# Fitting a minibinder to GreA

The binder covers a patch of strands, short helices and loops on the transcription elongation factor GreA from Candidatus Buchananbacteria. The patch mixes hydrophobic side chains with serines, threonines and positive charges.

Target: MTAAKFAELSAELSRLVKTQPEAAAEVGRQAEMGDRSDNAGYAAAKARLRWMNDRIDELTNMLKRAVIIKPSATGRVGLGSMVTVEIAGRQKTFQILGSQETSPGEGIISQHSPIGAALLGKTAGETAKIKLKTGAAEYKIVKIE

Starting binder, 74 residues: DEELEDLKIKIASLDPNSPNFAYEARKIKRDLKDLQRKFKKEPGGGNPSRRRRRRRLIRRVREAMLELEEIASQ

Structure prediction before any mutation:
């Protein structure tokens, strides 16, 4: 990733870490407001907290493993690129590195993985399609850094 | 379900040439099994719409497990 991207992700991580206690407290407040079995406020609070914790974990691991590179002159996905995609209405960020450096649970994928291979050479706005036994999955590229 | 979509993304992120492949595949398999148990325990009630969704989710988890096993058997 670029130095600018590293700083951007570090700032997002800091913001999430600062707000996570409030999200956790909101789950507790909703849990105390009566019957929990059909409480939309409780379900929404839990979903937000889960998203925050997952994003914090993702950012923490990406920043630990970050390789600082020069910005790509081509605007295309290459080795070392940070690629943000949209899948099922959610955004997910990958870094494409070598096979020795992969950690799928941490968003670090190789150019030889199905997702990595499909993303290589593409530009923002393009859709990377992969074929799984269970059907095709489409990853729309939102940005490349 | 977002959990299932995340696990499918992880399966598509696997690299058979990675030294961590077997470890990562086992982690994904464990998480799929946990998710399957969660869906099987969900009450369907008398609501046909919820029962159809539950059955669809269980089927999709099974399909993801088969995909993972096929990749891991290489």
């Amino acid at each position: 990733m670029t130095a600018a991207k590293f700083a951007e992700l570090s700032a997002e991580l800091s913001r999430l870490v600062k707000t996570q206690p409030e999200a956790a407290a909101e789950v507790g407040r909703q849990a105390e407001m009566g019957d929990r079995s059909d409480n939309a406020g409780y379900a929404a609070a839990k979903a937000r907290l889960r998203w925050m914790n997952d994003r914090i974990d993702e950012l923490t691991n990406m920043l630990k493993r970050a390789v600082i590179i020069k910005p790509s002159a081509t605007g295309r996905v290459g080795l070392g690129s940070m690629v943000t995609v949209e899948i099922a209405g959610r955004q997910k960020t990958f870094q494409i590195l070598g096979s020795q450096e992969t950690s799928p649970g941490e968003g670090i994928i190789s150019q030889h993985s199905p997702i990595g291979a499909a993303l290589l050479g593409k530009t923002a706005g393009e859709t990377a399609k992969i074929k799984l036994k269970t059907g095709a999955a489409e990853y729309k590229i939102v940005k490349i850094e | 379900d977002e959990e299932l979509e995340d696990l499918k993304i992880k399966i598509a992120s696997l690299d058979p040439n990675s030294p961590n492949f077997a470890y990562e595949a086992r982690k994904i398999k464990r998480d799929l099994k946990d998710l399957q148990r969660k869906f099987k325990k969900e009450p369907g009630g008398g609501n046909p719409s919820r029962r159809r969704r539950r059955r669809r989710l269980i089927r999709r988890v099974r399909e993801a497990m088969l995909e993972l096993e096929e990749i891991a058997s290489q």

All structures and binding effects here are a model's informed guesses, not measurements. Each variant is made from the running best, and its replacements carry forward only if it improves on that design.

## 1. L14N, E67W, E70W

Problem: Binder Leu14 grazes target Pro104, Glu67 lies against Leu132 and Lys133, and Glu70 forms a salt bridge with Lys133. Do these replacements weaken the predicted hold?

Solution: Yes, greatly. No reliable pose emerges. Bulky tryptophans may crowd the Lys133 loop, though L14N could also contribute.

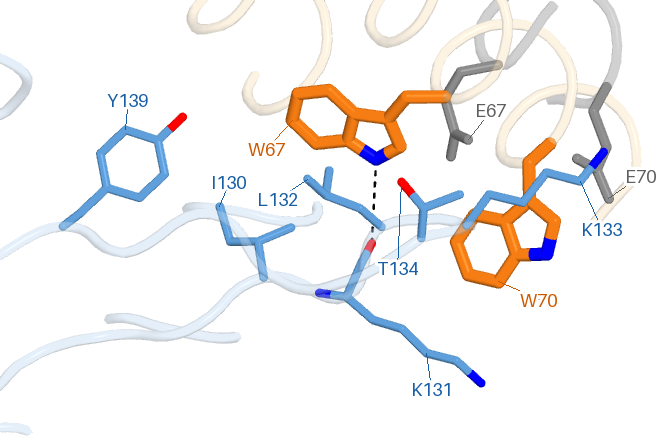
E67W and E70W near Leu132, Lys133 and Thr134, with old side chains gray, new ones orange and target residues blue. Throughout, dashed lines are the polar contacts of just the one model drawn; only those that persist from model to model count as bonds in the text.

## 2. E2Q, K8T

Problem: Binder Glu2 rests on target Arg90, and Lys8 brushes Thr134. Would this pair likely compromise binding?

Solution: Unlikely; predicted binding stays about the same. Both new residues make only glancing contact, suggesting neither position carries much load.

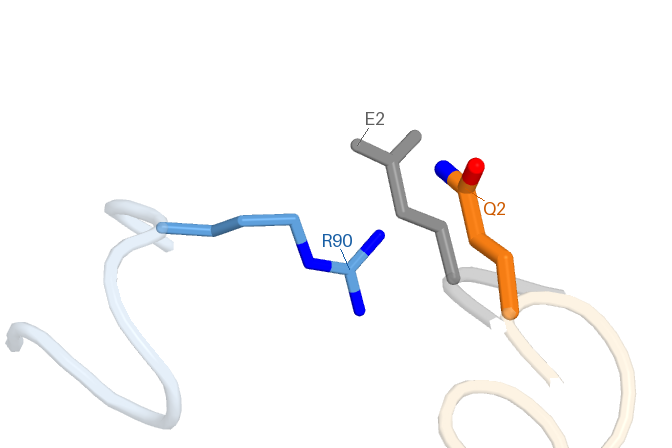
E2Q beside target Arg90.

## 3. M65F, E67D, E70D

Problem: Binder Met65 has no steady target contact, while Glu67 and Glu70 both engage target Lys133. Is this variant predicted to bind better, worse or the same?

Solution: Better, so it becomes the running best. Asp67 hydrogen-bonds to the backbone of Lys133 and to Thr134's backbone and side chain. Asp70 loses the salt bridge, Phe65 stays off the interface, and binder Leu66 reaches Thr134. Shorter acids may let the helix sit closer, though no replacement is isolated.

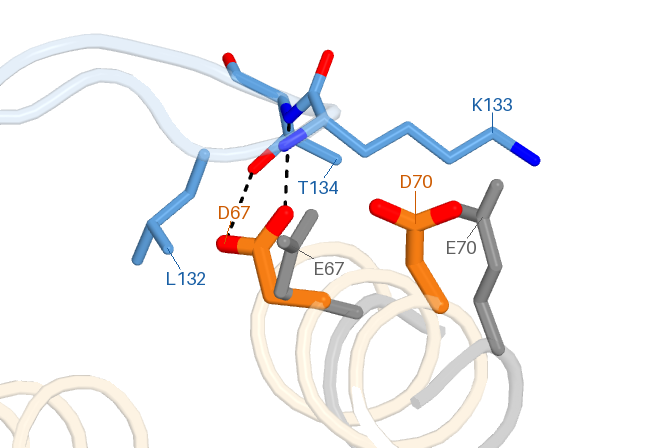
E67D and E70D beside target Leu132, Lys133 and Thr134.

## 4. D6G, D67Q

Problem: Binder Asp6 forms a salt bridge with target Arg90, and Asp67 grips the Lys133–Thr134 backbone. Does the modelled hold suffer?

Solution: Yes, severely. Gly6 loses Arg90, and Gln67 loses the backbone bonds. Both losses may matter, and glycine also tends to destabilize helices.

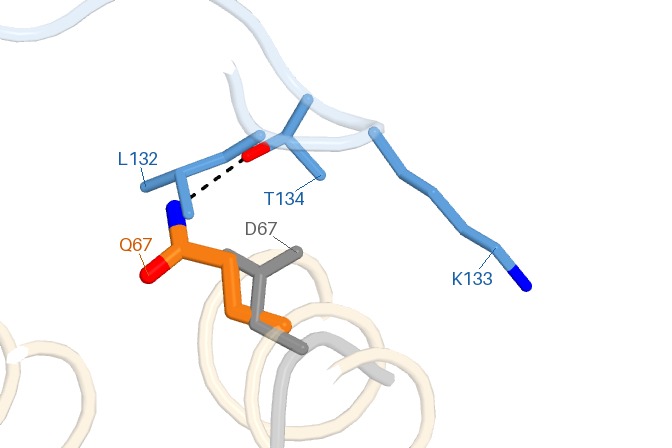
D67Q beside target Leu132, Lys133 and Thr134.

## 5. L14F, E24T, D67N

Problem: Binder Leu14 grazes target Pro104, Glu24 rests on it, and Asp67 bonds to Lys133 and Thr134. Would binding likely be compromised?

Solution: Yes, the prediction is far worse. Asn67 keeps aspartate's contacts, but Phe14 leaves Pro104, Thr24 only brushes it, and binder Ser18 loses its bonds to Ser99 and Thr102. A shifted binder loop or the missing charge at 67 could be responsible.

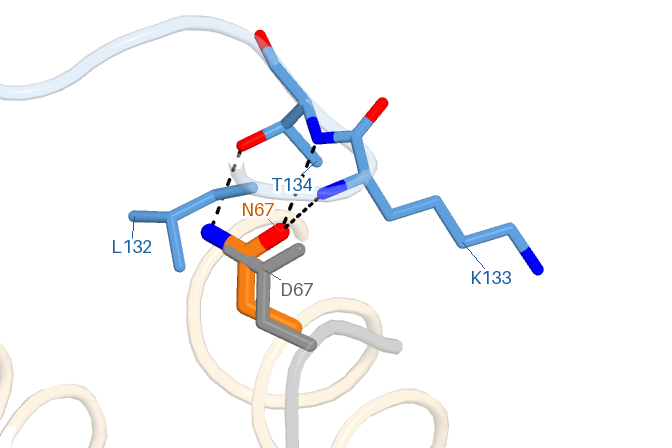
D67N beside target Leu132, Lys133 and Thr134.

## 6. A12T, S13V, D67E

Problem: Binder Ala12 makes a backbone hydrogen bond with target Ile115, Ser13 touches Pro104, and Asp67 holds Thr134. How does predicted binding compare with the running best?

Solution: Far worse, with no dependable pose. Threonine and valine branch close to the backbone and may distort this helix end; Glu67 restores the starting residue.

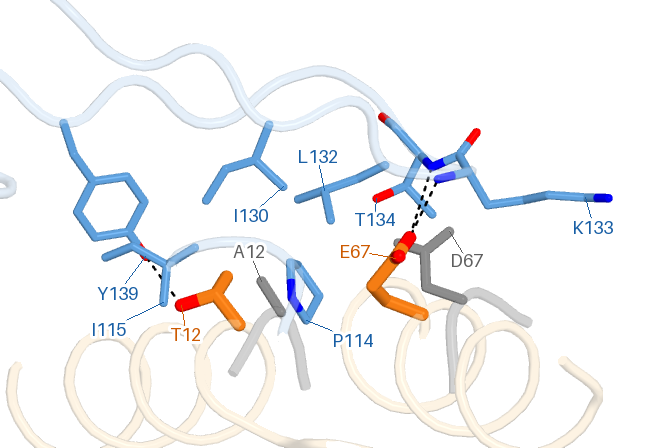
A12T and D67E near target Ile115, Leu132 and Thr134.

## 7. P19A, E63R, I71Q

Problem: Binder Pro19 touches target Gln100, Glu63 touches Thr134, and Ile71 skims Pro114 and Leu132. Is the predicted hold reduced?

Solution: Yes, sharply. Ala19 and Arg63 lose contact, Gln71 only grazes Lys133, and binder Asp67 lets go of Leu132 and the Lys133 backbone. The third helix seems to shift.

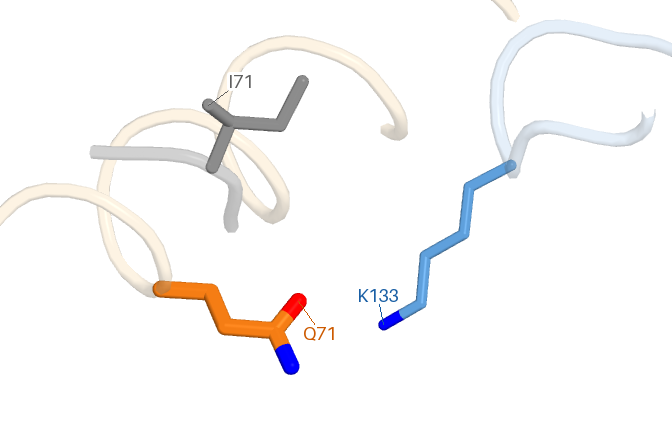
I71Q near target Lys133, with the old binder laid onto the new pose.

## 8. L14T, S18Y, P19R

Problem: Binder Leu14 brushes target Pro104, Ser18 hydrogen-bonds to Ser99 and Thr102, and Pro19 meets Gln100. Would these changes likely loosen the hold?

Solution: Yes, the predicted loss is large, and placement becomes uncertain. Tyrosine probably cannot fit serine's niche, and removing proline may slacken the loop.

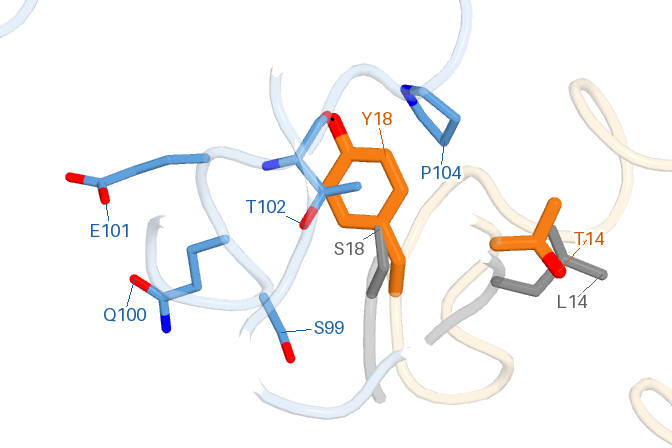
S18Y and L14T near target Ser99, Thr102 and Pro104.

## 9. L14F, D67A

Problem: Binder Leu14 lightly touches target Pro104, Ser113 and Pro114, while Asp67 bonds to Lys133 and Thr134. Is predicted binding better, worse or unchanged?

Solution: Far worse, without a trustworthy pose. Alanine's side chain cannot hydrogen-bond, which may explain why this variant loses the pose while the earlier one with Phe14 and Asn67 keeps it.

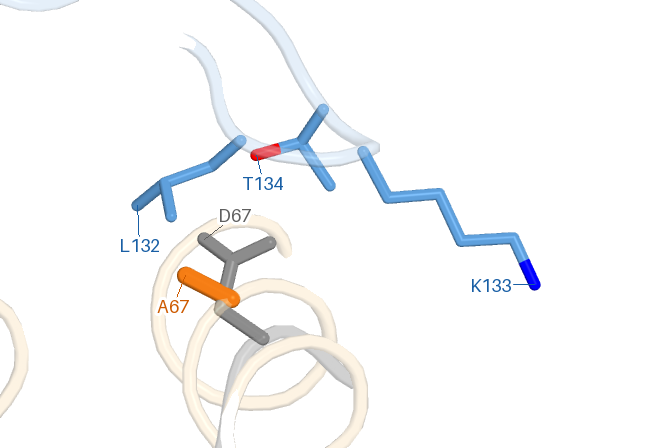
D67A near target Leu132, Lys133 and Thr134.

## 10. D6N, L14G, E63D

Problem: Binder Asp6 pairs with target Arg90, Leu14 grazes Pro104, and Glu63 rests on Thr134. Does the computed hold weaken?

Solution: Yes. Asp63 keeps its contact, but Gly14 leaves Pro104 and neutral Asn6 merely brushes Arg90 and Lys92. The lost salt bridge is a plausible cause.

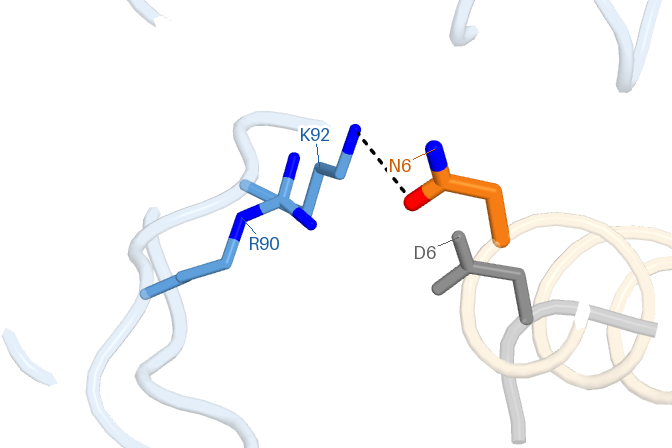
D6N beside target Arg90 and Lys92.

## 11. K10E, D15N, N20H

Problem: Binder Lys10 skims target Pro104 and Gly105, Asp15 hydrogen-bonds to Ser99 and Ser110, and Asn20 bonds to Thr102's backbone. Would binding likely suffer?

Solution: Yes, heavily, in the prediction. Glu10 packs closer, but Asn15 switches to Gln100's backbone, His20 loses its bond, and binder Ser18 abandons Ser99 and Thr102. This network appears to depend on precisely matched partners.

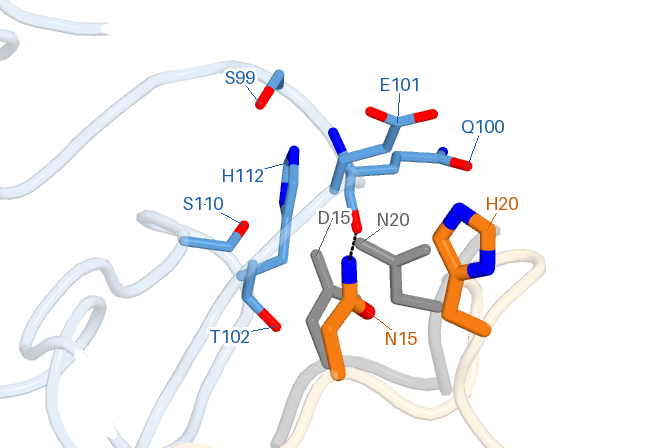
D15N and N20H near target Ser99, Gln100, Thr102 and Ser110.

## 12. E5D, L66V, D70R

Problem: Binder Glu5 brushes target Arg90, Leu66 rests on Thr134, and Asp70 on Lys133. Where does predicted binding stand against the running best?

Solution: It is worse. Asp5 changes little, Val66 shifts to Lys133, and Arg70 brings a positive charge near that lysine, probably causing repulsion.

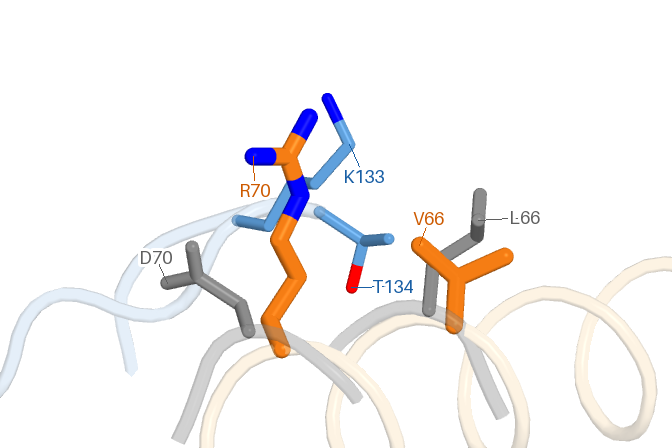
L66V and D70R beside target Lys133 and Thr134.

## 13. A12L, E24T, D70N

Problem: Binder Ala12 sits against target Ile115, Glu24 against Pro104, and Asp70 against Lys133. Is the modelled hold reduced?

Solution: No, it is about the same. Leu12 keeps the backbone bond and reaches Pro114, Ile130, Leu132 and Tyr139; Thr24 and Asn70 retain their contacts. Binder Asp67 loses its backbone bonds, perhaps cancelling the added hydrophobic packing.

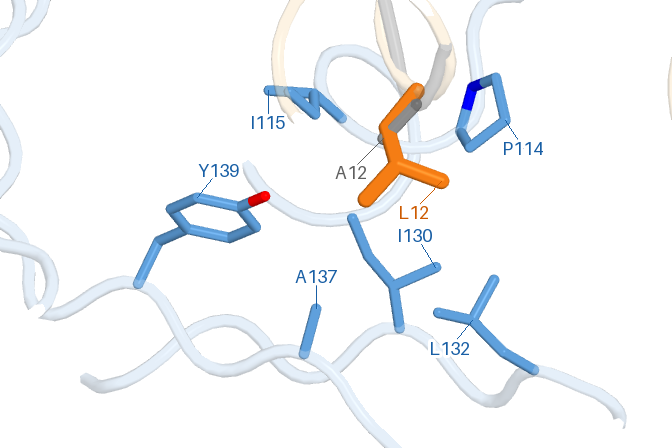
A12L among target Pro114, Ile115, Ile130, Leu132 and Tyr139.

## 14. E24S, L66E

Problem: Binder Glu24 leans on target Pro104, and Leu66 on Thr134. Would this pair likely compromise the hold?

Solution: Yes, it is predicted to weaken. Ser24 only brushes Pro104, and Glu66 leaves Thr134. Lost packing apparently outweighs a new salt bridge from binder Asp70 to Lys133.

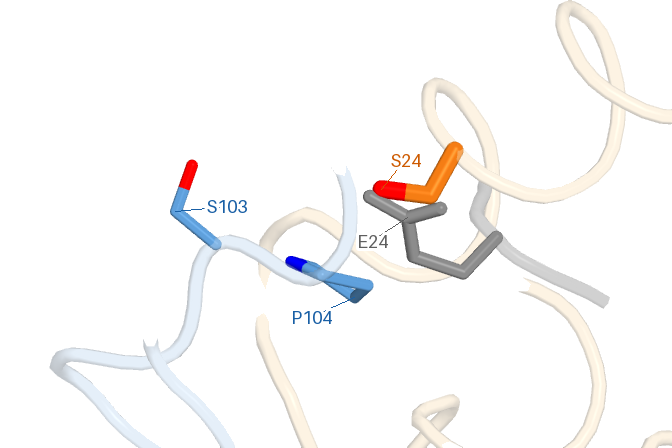
E24S beside target Ser103 and Pro104.

## 15. D15E, N17L, S18F

Problem: Binder Asp15 bonds to target Ser99 and Ser110, Asn17 grazes Ser99 and His112, and Ser18 bonds to Ser99 and Thr102. Better, worse or the same for predicted binding?

Solution: Far worse, with no convincing pose. Phenylalanine lacks serine's hydroxyl, and the longer glutamate may overshoot its partners.

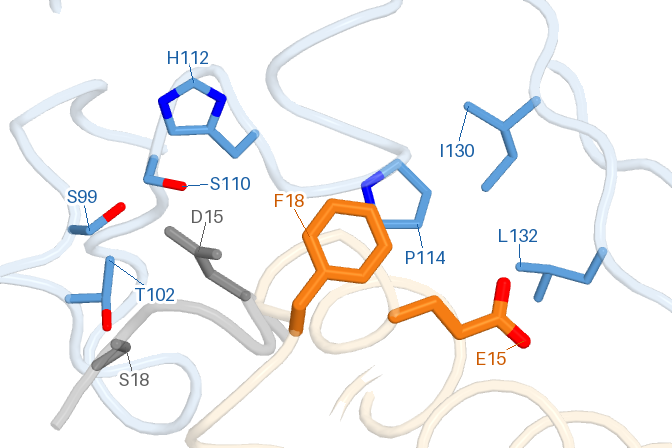
D15E and S18F near target Ser99, Thr102 and Ser110, with the variant laid onto the earlier design's pose.

## 16. E5I, I71L

Problem: Binder Glu5 has slight contact with target Arg90, as Ile71 does with Pro114 and Leu132. Does the predicted hold loosen?

Solution: No, it becomes firmer, and this is the new running best. Ile5 settles on Ala88 and Leu71 on Pro114. Better nonpolar packing at either position could explain the gain.

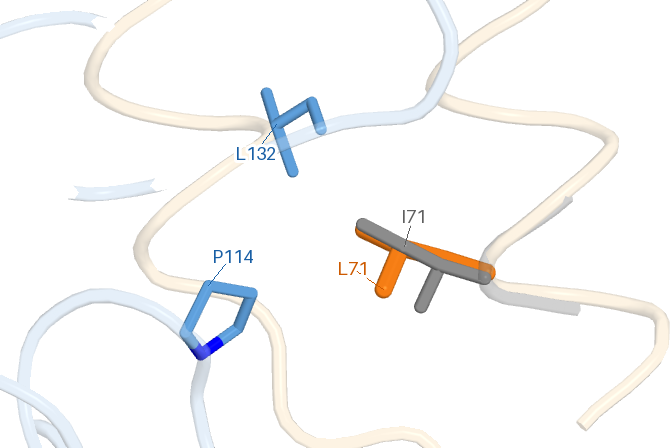
I71L beside target Pro114 and Leu132.

## 17. K10Q, S13G, R60Q

Problem: Binder Ser13 touches target Pro104, while Lys10 and Arg60 now lack steady contacts. Would these replacements likely compromise binding?

Solution: Unlikely; the predicted hold tightens, and all three carry forward. Gln10 lies against Pro104 and Gly105, Gly13 makes only light contacts, and Gln60 stays clear. Binder Asp6 trades Arg90 for Lys92, and Leu71 slips off Pro114. Glycine may allow a closer approach, and shedding positive charge may also help.

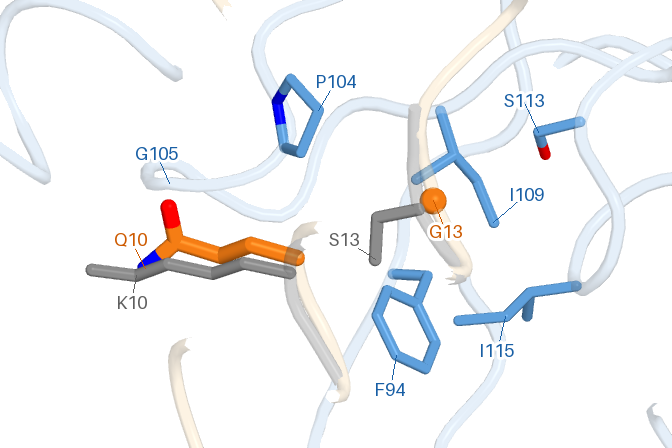
S13G and K10Q near target Pro104, Gly105, Ile109 and Ile115.

## 18. Y23S, R54F, V61T

Problem: Binder Tyr23, Arg54 and Val61 have no steady target contact. Is this variant predicted to be better, worse or the same?

Solution: Far worse. Of the new residues, only Thr61 even grazes the target, at Thr134. Contacts do not readily explain the drop; the binder's own fold may be disturbed.

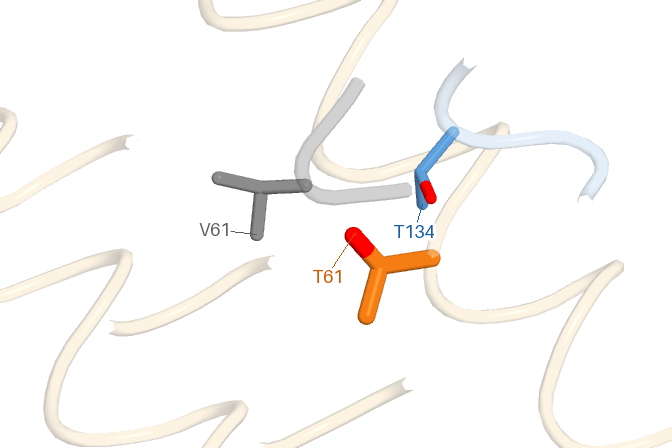
V61T near target Thr134, with the old binder laid onto the new pose.

## What this target wants

Variant 17 is the overall best, with a confidently modelled interface and far better predicted binding than the start. It carries E5I, K10Q, S13G, R60Q, M65F, E67D, E70D and I71L.

Final binder: DEELIDLKIQIAGLDPNSPNFAYEARKIKRDLKDLQRKFKKEPGGGNPSRRRRRRRLIRQVREAFLDLEDLASQ

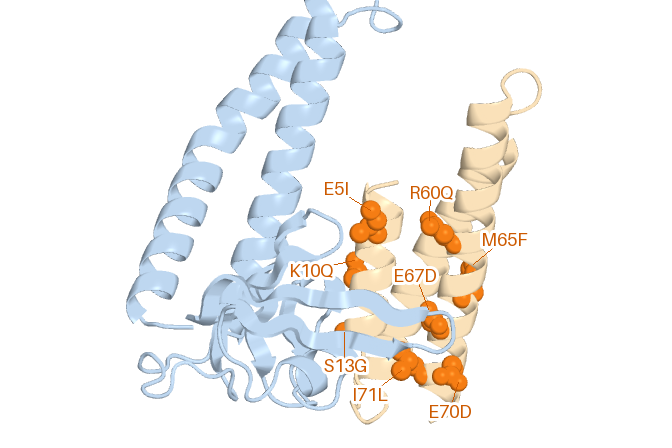
The final complex, with the target pale blue, the binder pale orange and side chains changed from the start as orange spheres.

Because the replacements come in groups, each preference is an inference. The predictions favor short polar side chains facing the target's loops: binder Asp15, Ser18 and Asn20 for Ser99, Thr102 and Ser110, and Asp67 for Lys133 and Thr134. They also favor an acid at binder position 6, facing Arg90 or Lys92.

Nonpolar contacts complete the predicted fit: binder Ile9 on target Ile87 and Phe94, Leu14 on Pro104, Pro19 on Gln100, and Leu66 on Thr134. Binder position 12 bonds to Ile115 through its backbone and accommodates alanine or leucine. Ile5, Gln10, Gly13 and Leu71 all arrive with improved variants.

The predictions discourage aromatic residues at binder position 18, positive charge at 70, and threonine and valine together at 12 and 13. Every variant that replaces Leu14 or Asp67 fares worse, and even residues away from the interface need care.